# Refining a minibinder against guanine deaminase

The target is guanine deaminase from Streptomyces: MRLAVEQARRNPAFPFGAVIVAVRTGEILASGVNATEDSPVLHGEVAAMNDYVRRHGNHGWAGTTLYTTGEPCPMCVSAMAWADLRRVVWGSSIEEIRRTGIHQMALSAREAAACARSFYSPDMFLGGVLADCTDRLFQEARRLRRRGAGAARFGREGM

The starting design is a 66-residue minibinder: DNEAYFFISKDMSKEETTDLLRHGFSILRDYGEKDFEFVFEYEGDDADSEIRRLVEEMLEDYERSQ

The two are predicted to dock like this:
């Protein structure tokens, strides 16, 4: 979980960081951070899953745990379902992230996973882990976004 | 909310169930806040009563250890 927070610092305005860890060894297998500037589907979770494939190939997902700073959205849960990634741990809830001004689909990770039950059997979804830390990340991110918007407005002269 | 969700499939052995819960509870103990809402979902309506009892016992042990 702490390494997911470290990844999130690479995008402090959108602090969605993730790591993929081997269940048996605790080894860090892959990492990622929100890169939606590059592609709208590159949430921290998807970025970490892409890094996993680059490093280890498209197999072995069921033996991993994904740690992420924020509750995965329905898109990311769908990606996990297709991969058979069965164990997810997150900090801040979708509702808490939404309260900081980031758009969120109003569907919990557990609810999204239930929609895939015909082909996806998760093992565990654990929310609220290190949430005091991750909630502060999202609160500070809101301050950064507000400062940036104010600075941009202030920097314009009459045209 | 702090929700700890576990899904127990029909194919999971008693050992596999124990390993899953030990792993999840260790994460919650090390990094989690107190007062998690625990949700255990069993595949099918005919889940093994021995598995249900194992899960209940492990949860009680975990909650007692907080």
């Amino acid at each position: 979980m702490r390494l997911a927070v470290e990844q999130a610092r690479r995008n402090p305005a959108f602090p969605f960081g993730a790591v993929i860890v081997a269940v048996r060894t605790g080894e860090i297998l892959a990492s990622g951070v929100n890169a939606t500037e590059d592609s709208p589907v590159l949430h921290g979770e998807v970025a970490a899953m892409n890094d996993y494939v680059r490093r280890h190939g498209n197999h072995g997902w069921a033996g991993t745990t994904l740690y992420t700073t924020g509750e995965p959205c329905p898109m990311c849960v769908s990606a996990m379902a297709w991969a058979d990634l069965r164990r997810v741990v997150w900090g801040s809830s979708i509702e808490e992230i939404r309260r900081t001004g980031i758009h969120q689909m109003a569907l919990s990770a557990r609810e999204a996973a239930a929609c895939a039950r015909s082909f996806y059997s998760p093992d565990m979804f654990l929310g609220g882990v290190l949430a005091d830390c991750t909630d502060r990340l999202f609160q500070e991110a809101r301050r950064l976004r507000r400062r940036g918007a104010g600075a941009a407005r202030f920097g314009r002269e009459g045209m | 909310d702090n929700e700890a969700y576990f899904f127990i499939s029909k194919d999971m052995s008693k050992e596999e169930t124990t390993d899953l819960l030990r792993h999840g509870f260790s994460i919650l103990r090390d990094y989690g806040e107190k007062d998690f809402e625990f949700v255990f979902e069993y595949e099918g309506d005919d889940a093994d009563s021995e598995i249900r009892r194992l899960v209940e016992e492990m949860l009680e042990d975990y909650e007692r250890s907080q």

The site centers on a target strand, Met124 to Gly127, and its flanking loops. The binder's first strand pairs with this segment through backbone hydrogen bonds, while its first helix covers a largely hydrophobic patch formed by target Tyr67, Val89, Met124, Leu126 and Val129. Target Arg110, Arg117 and Asp123 supply charges nearby.

All structures here are modeled and all binding outcomes predicted, not measured. Each round tests a mutation on the working design, the best so far, and only a predicted improvement is carried forward.

## The first strand and its flanking loops

In round 1, Ser9→Lys is predicted to help binding. The binder's serine, in the loop after the first strand, has no lasting contact with the target. Lysine forms a salt bridge with target Asp123, lies against Ser121 and hydrogen-bonds to that residue's backbone. These gains presumably outweigh the nearby positive charge of target Arg86. Elsewhere, binder Tyr31 picks up contacts with target Met1 and Leu130. Lys9 enters the working design.

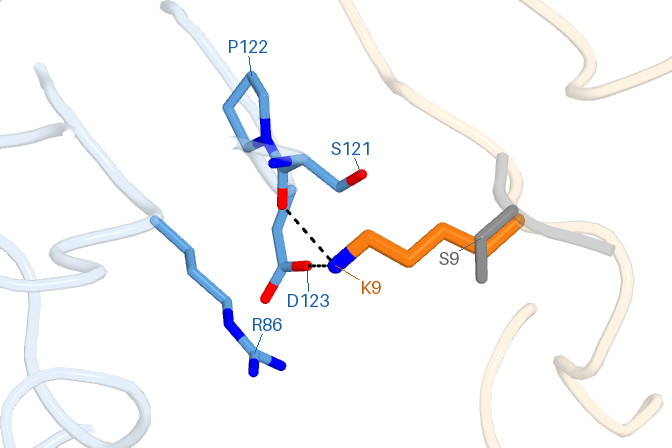
Ser9→Lys with target Arg86, Ser121, Pro122 and Asp123, showing the old side chain in gray, the new one in orange and target residues in blue. Here and below, any dashes link polar atoms that lie close in one sampled model; a bond that most other predictions lack is treated as absent in the text.

If Phe7→Tyr is made, as in round 2, the binder is expected to bind about equally well. Both rings rest against target Pro122, Asp123 and Met124, and the strand keeps its backbone hydrogen bond to Asp123, although contact with target Phe125 lapses. The added hydroxyl finds no evident partner, and Phe7 stays.

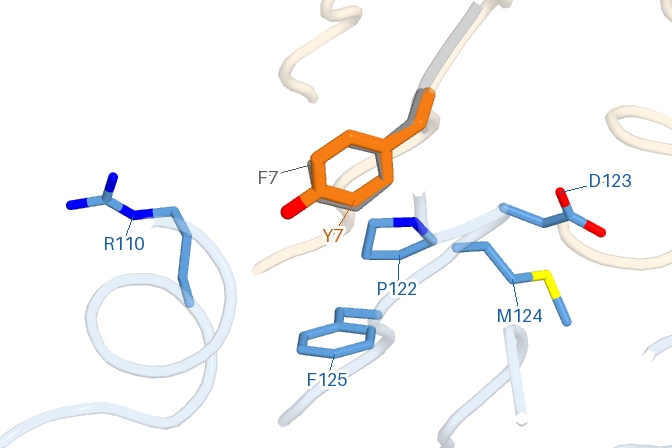
Phe7→Tyr with target Arg110 and Pro122 through Phe125.

In round 3, Asp1→Leu lowers the binder's predicted affinity. The N-terminal aspartate only grazes target Ser93, Gly127 and Gly128, and leucine makes no stable contact at all. Exposing a hydrophobic side chain may be unfavorable, but contacts also shift around binder Tyr31, so the cause is unclear. Asp1 is retained.

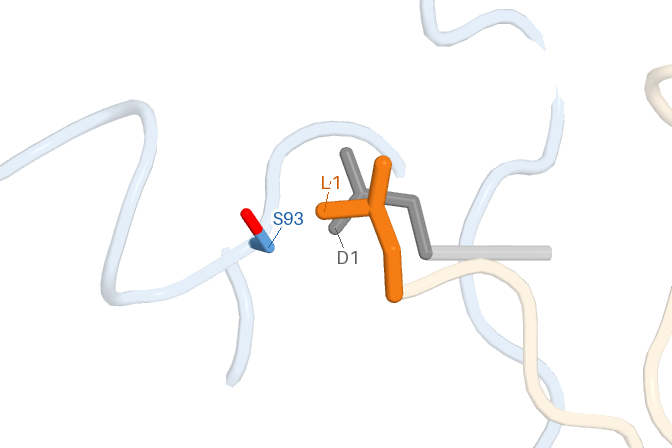
Asp1→Leu with target Ser93.

Round 4 tests Ala4→Met, which weakens the modeled affinity. Alanine, in the binder's first strand, lightly brushes target Phe125 and Leu126. Methionine presses against target Leu126 and Gly127, while binder Leu28 loses touch with Leu126. The longer side chain may crowd the space where strand and helix meet the target, and Ala4 remains.

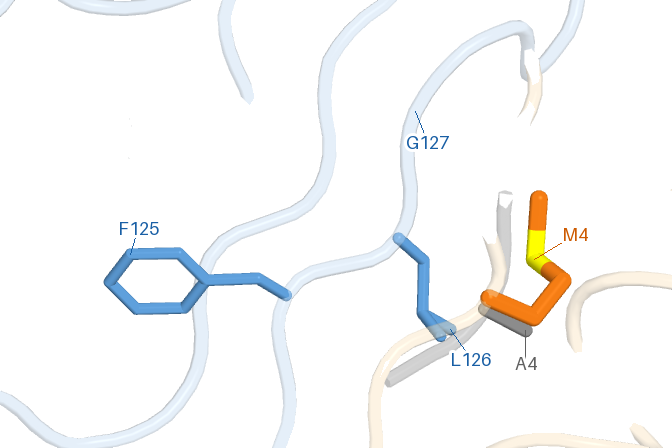
Ala4→Met with target Phe125, Leu126 and Gly127.

Glu3→Gln, in round 5, seems not to matter for predicted binding. In the working design, this strand residue holds target Gly127 through a hydrogen bond between backbones, which glutamine preserves. Such a bond needs no side-chain charge, which probably explains the tolerance. Glu3 stays.

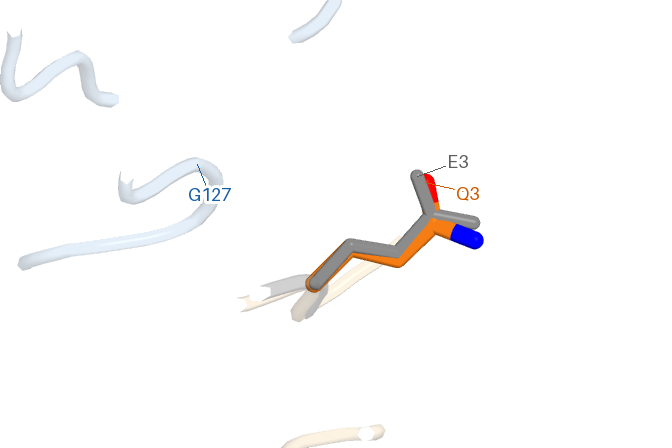
Glu3→Gln with target Gly127.

With Tyr5→Asp in round 6, the binder is predicted to bind about as well as before. The binder's tyrosine lies against target Arg110 and Phe125. Aspartate gives up the packing against Phe125 but keeps the backbone hydrogen bond to it and adds a salt bridge to Arg110. Charge pairing appears to compensate for the missing ring, and Tyr5 is kept.

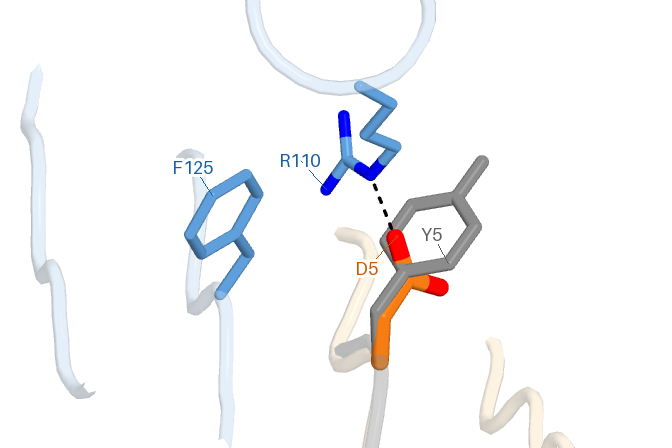
Tyr5→Asp with target Arg110 and Phe125.

## The first helix and the N-terminus

In round 7, Ile27→Leu renders the predicted binding far weaker. From the binder's helix, isoleucine meets target Val89 and Leu126; leucine keeps Leu126 but trades Val89 for Tyr67. Contacts also rearrange at the helix end, where binder Tyr31 leaves target Met1 and Val129. Since the two side chains are hydrophobic isomers, shape is the likely cause: moving the branch point may alter how the helix sits. Ile27 remains.

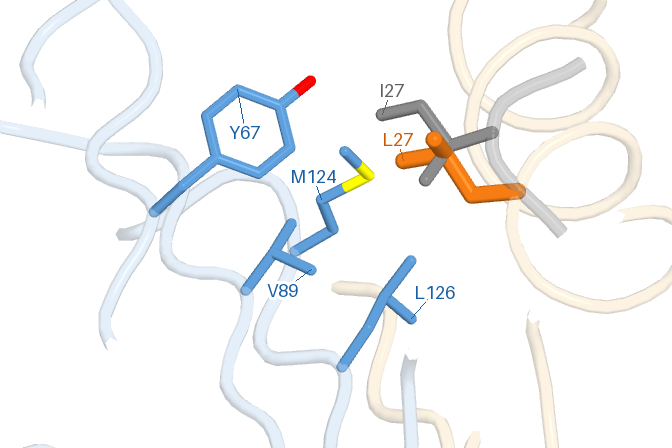
Ile27→Leu with target Tyr67, Val89, Met124 and Leu126.

Round 8 tests Asp1→Arg, which leaves the computed affinity about as it is. Where the binder's aspartate only skims the surface, arginine reaches target Asp135 to form a salt bridge. An ion pair at a mobile chain end often adds little because water competes for both charges, as may happen here. Asp1 stays.

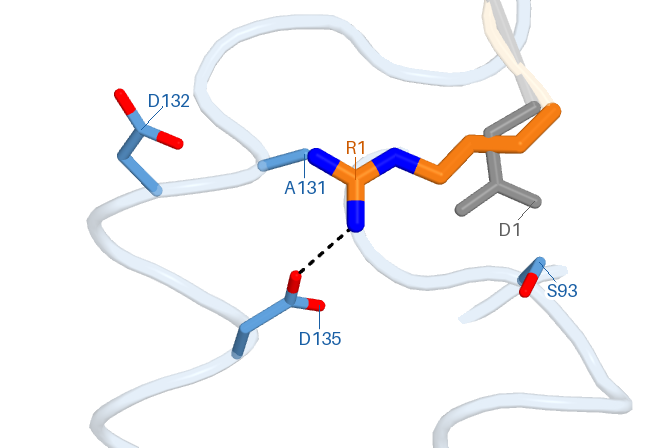
Asp1→Arg with target Ser93, Ala131, Asp132 and Asp135.

Tyr31→Trp, in round 9, is predicted to hurt binding. At the end of the binder's helix, tyrosine touches target Met1, Val129 and Leu130 and hydrogen-bonds to the Met1 backbone. Tryptophan loses all of this and leans on target Arg2 instead, suggesting that its larger ring fits poorly beside the loop. The mutation is discarded.

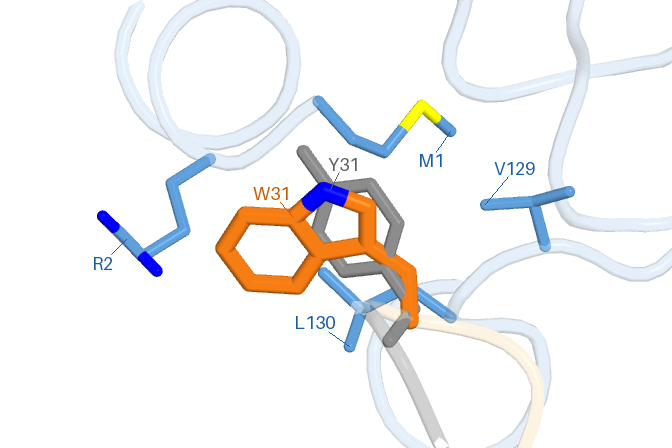
Tyr31→Trp with target Met1, Arg2, Val129 and Leu130.

## The first and second strands

If Glu41→Val is made, as in round 10, the expected binding is about unchanged. Glutamate reaches from the binder's second strand to form a salt bridge with target Arg110, whereas valine has no persistent partner on the target. The bridge apparently contributes little on balance. Glu41 is retained.

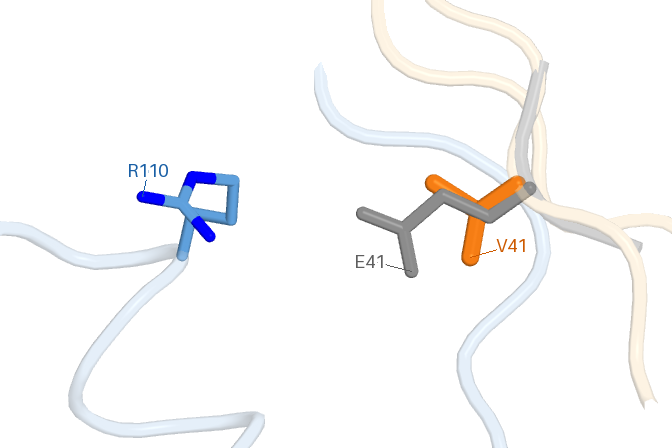
Glu41→Val with target Arg110.

In round 11, Phe6→Tyr makes the predicted binding neither stronger nor weaker. Phenylalanine, in the binder's first strand, covers target Met124 and Leu126. Tyrosine keeps only Met124, from which binder Leu20 and His23 withdraw, while His23 gains a hydrogen bond to target Thr65. These changes may roughly cancel, and Phe6 stays.

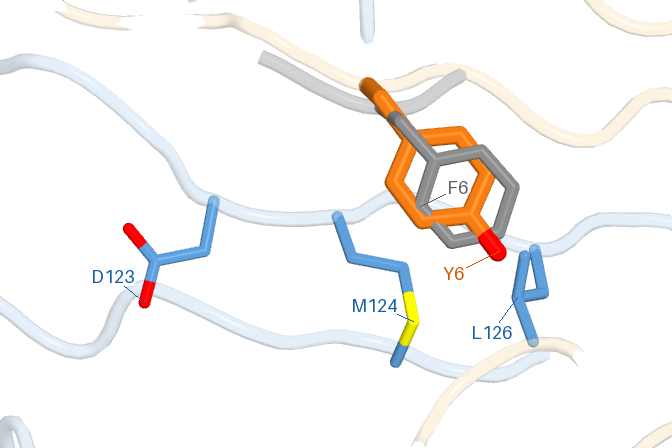
Phe6→Tyr with target Asp123, Met124 and Leu126.

Round 12 tests Glu41→Trp, which leaves the modeled affinity much the same. The salt bridge to target Arg110 disappears again, and the indole settles on nothing in the target. Together with the valine result, this suggests that binder position 41 is peripheral. The working design is unchanged.

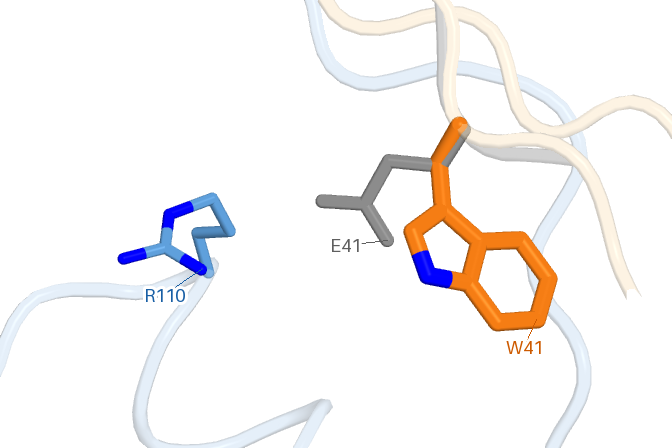
Glu41→Trp with target Arg110.

Ala4→Phe, in round 13, seems to hurt binding in the prediction. The ring lies against target Leu126, which the binder's alanine scarcely reaches. Methionine and phenylalanine thus both add contact yet fare worse, suggesting that bulk here interferes with the fit of the paired strands. Ala4 remains.

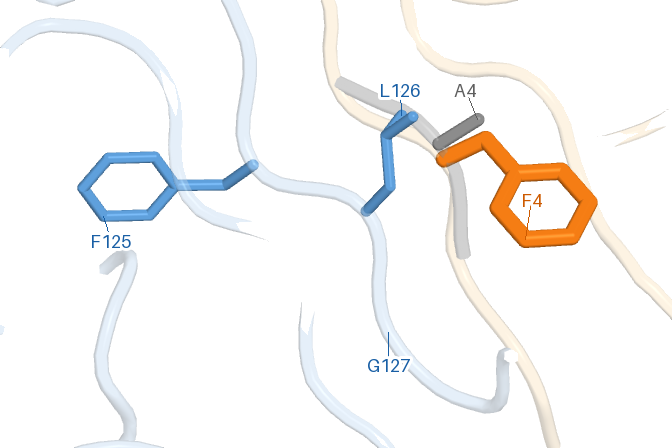
Ala4→Phe with target Phe125, Leu126 and Gly127.

## The hydrophobic patch and its rim

With Glu33→Lys in round 14, the binder is expected to bind about equally well. Glutamate, in the loop after the binder's first helix, makes only glancing contact with target Gly128 and Ala131, and lysine makes none that lasts. So loose an association probably explains why reversing the charge matters little. Glu33 stays.

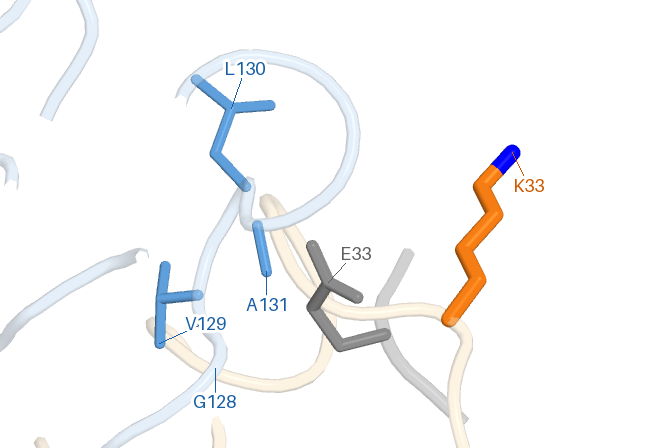
Glu33→Lys with target Gly128 through Ala131.

In round 15, Phe6→Glu renders the predicted binding far weaker. The variant cannot be placed reliably on the target, so its contacts are unknown. The binder's phenylalanine covers target Met124 and Leu126, and burying a carboxylate against these nonpolar side chains would plausibly be costly. That inference also fits the tolerance of tyrosine, which keeps the ring. Phe6 is retained.

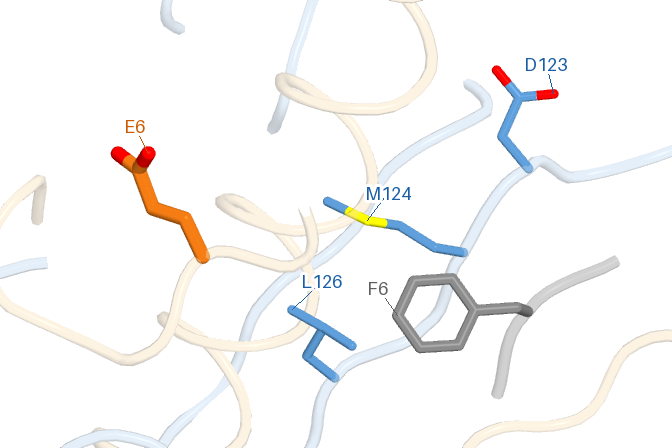
Phe6→Glu, superimposed on the working design's pose, with target Asp123, Met124 and Leu126.

Round 16 tests Tyr31→Asn, which improves the predicted affinity. Asparagine gives up tyrosine's contacts with target Met1 but stays against Val129 and Leu130, and binder Phe36 gains contact with target Gly127. Tryptophan loses Val129 and Leu130 as well as Met1, so the comparison suggests that a comfortable fit against this loop matters more than reaching the target's N-terminus. Asn31 joins Lys9 in the working design.

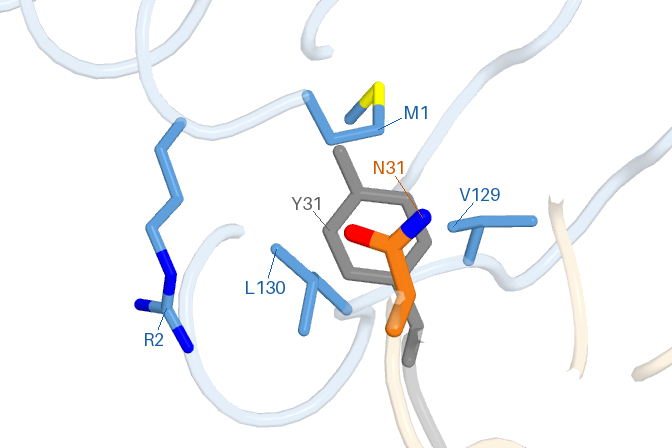
Tyr31→Asn with target Met1, Arg2, Val129 and Leu130.

His23→Tyr, in round 17, makes no clear difference to computed binding. Histidine, in the binder's first helix, touches target Val23 and Met124 and hydrogen-bonds to Arg87. Tyrosine extends this packing to target Thr65 and Arg87 and directs its hydrogen bond to Thr65 instead. The exchange appears even despite the broader contact, and His23 stays.

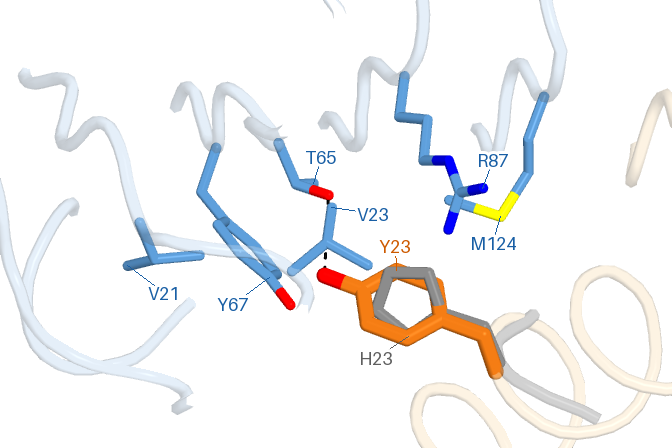
His23→Tyr with target Val21, Val23, Thr65, Tyr67, Arg87 and Met124.

## The whole interface

The best design overall carries Ser9→Lys and Tyr31→Asn: DNEAYFFIKKDMSKEETTDLLRHGFSILRDNGEKDFEFVFEYEGDDADSEIRRLVEEMLEDYERSQ

It is predicted to bind far better than the starting design, and its interface is modeled with confidence.

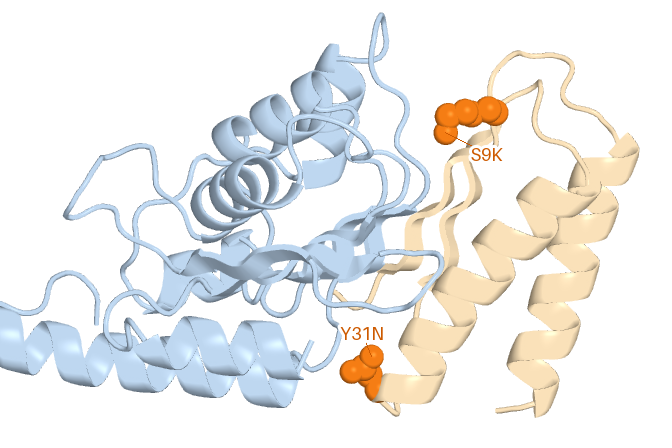
The final complex, with the target in pale blue, the binder in pale orange, and binder Lys9 and Asn31 as orange spheres.

The predictions favor a binder whose strand pairs with the target backbone, joining binder positions 3, 5 and 7 to target Gly127, Phe125 and Asp123, respectively. These positions tolerate the substitutions tried, all of which preserve the pairing. Between them, position 4 favors a small alanine, and position 6 an aromatic ring against target Met124.

On the binder's helix, Leu20 and His23 also cover target Met124, while position 27 favors the shape of isoleucine against target Tyr67, Val89 and Leu126. At the edges of the site, the predictions prefer lysine at binder position 9, paired with target Asp123, and a compact asparagine at position 31, beside target Val129 and Leu130.

The binder substitutions to avoid, by prediction, are above all glutamate at position 6 and leucine at 27, followed by bulky side chains at 4, tryptophan at 31 and leucine at 1. Adding or removing peripheral salt bridges at positions 1 and 41, or reversing the charge at 33, brings no predicted gain.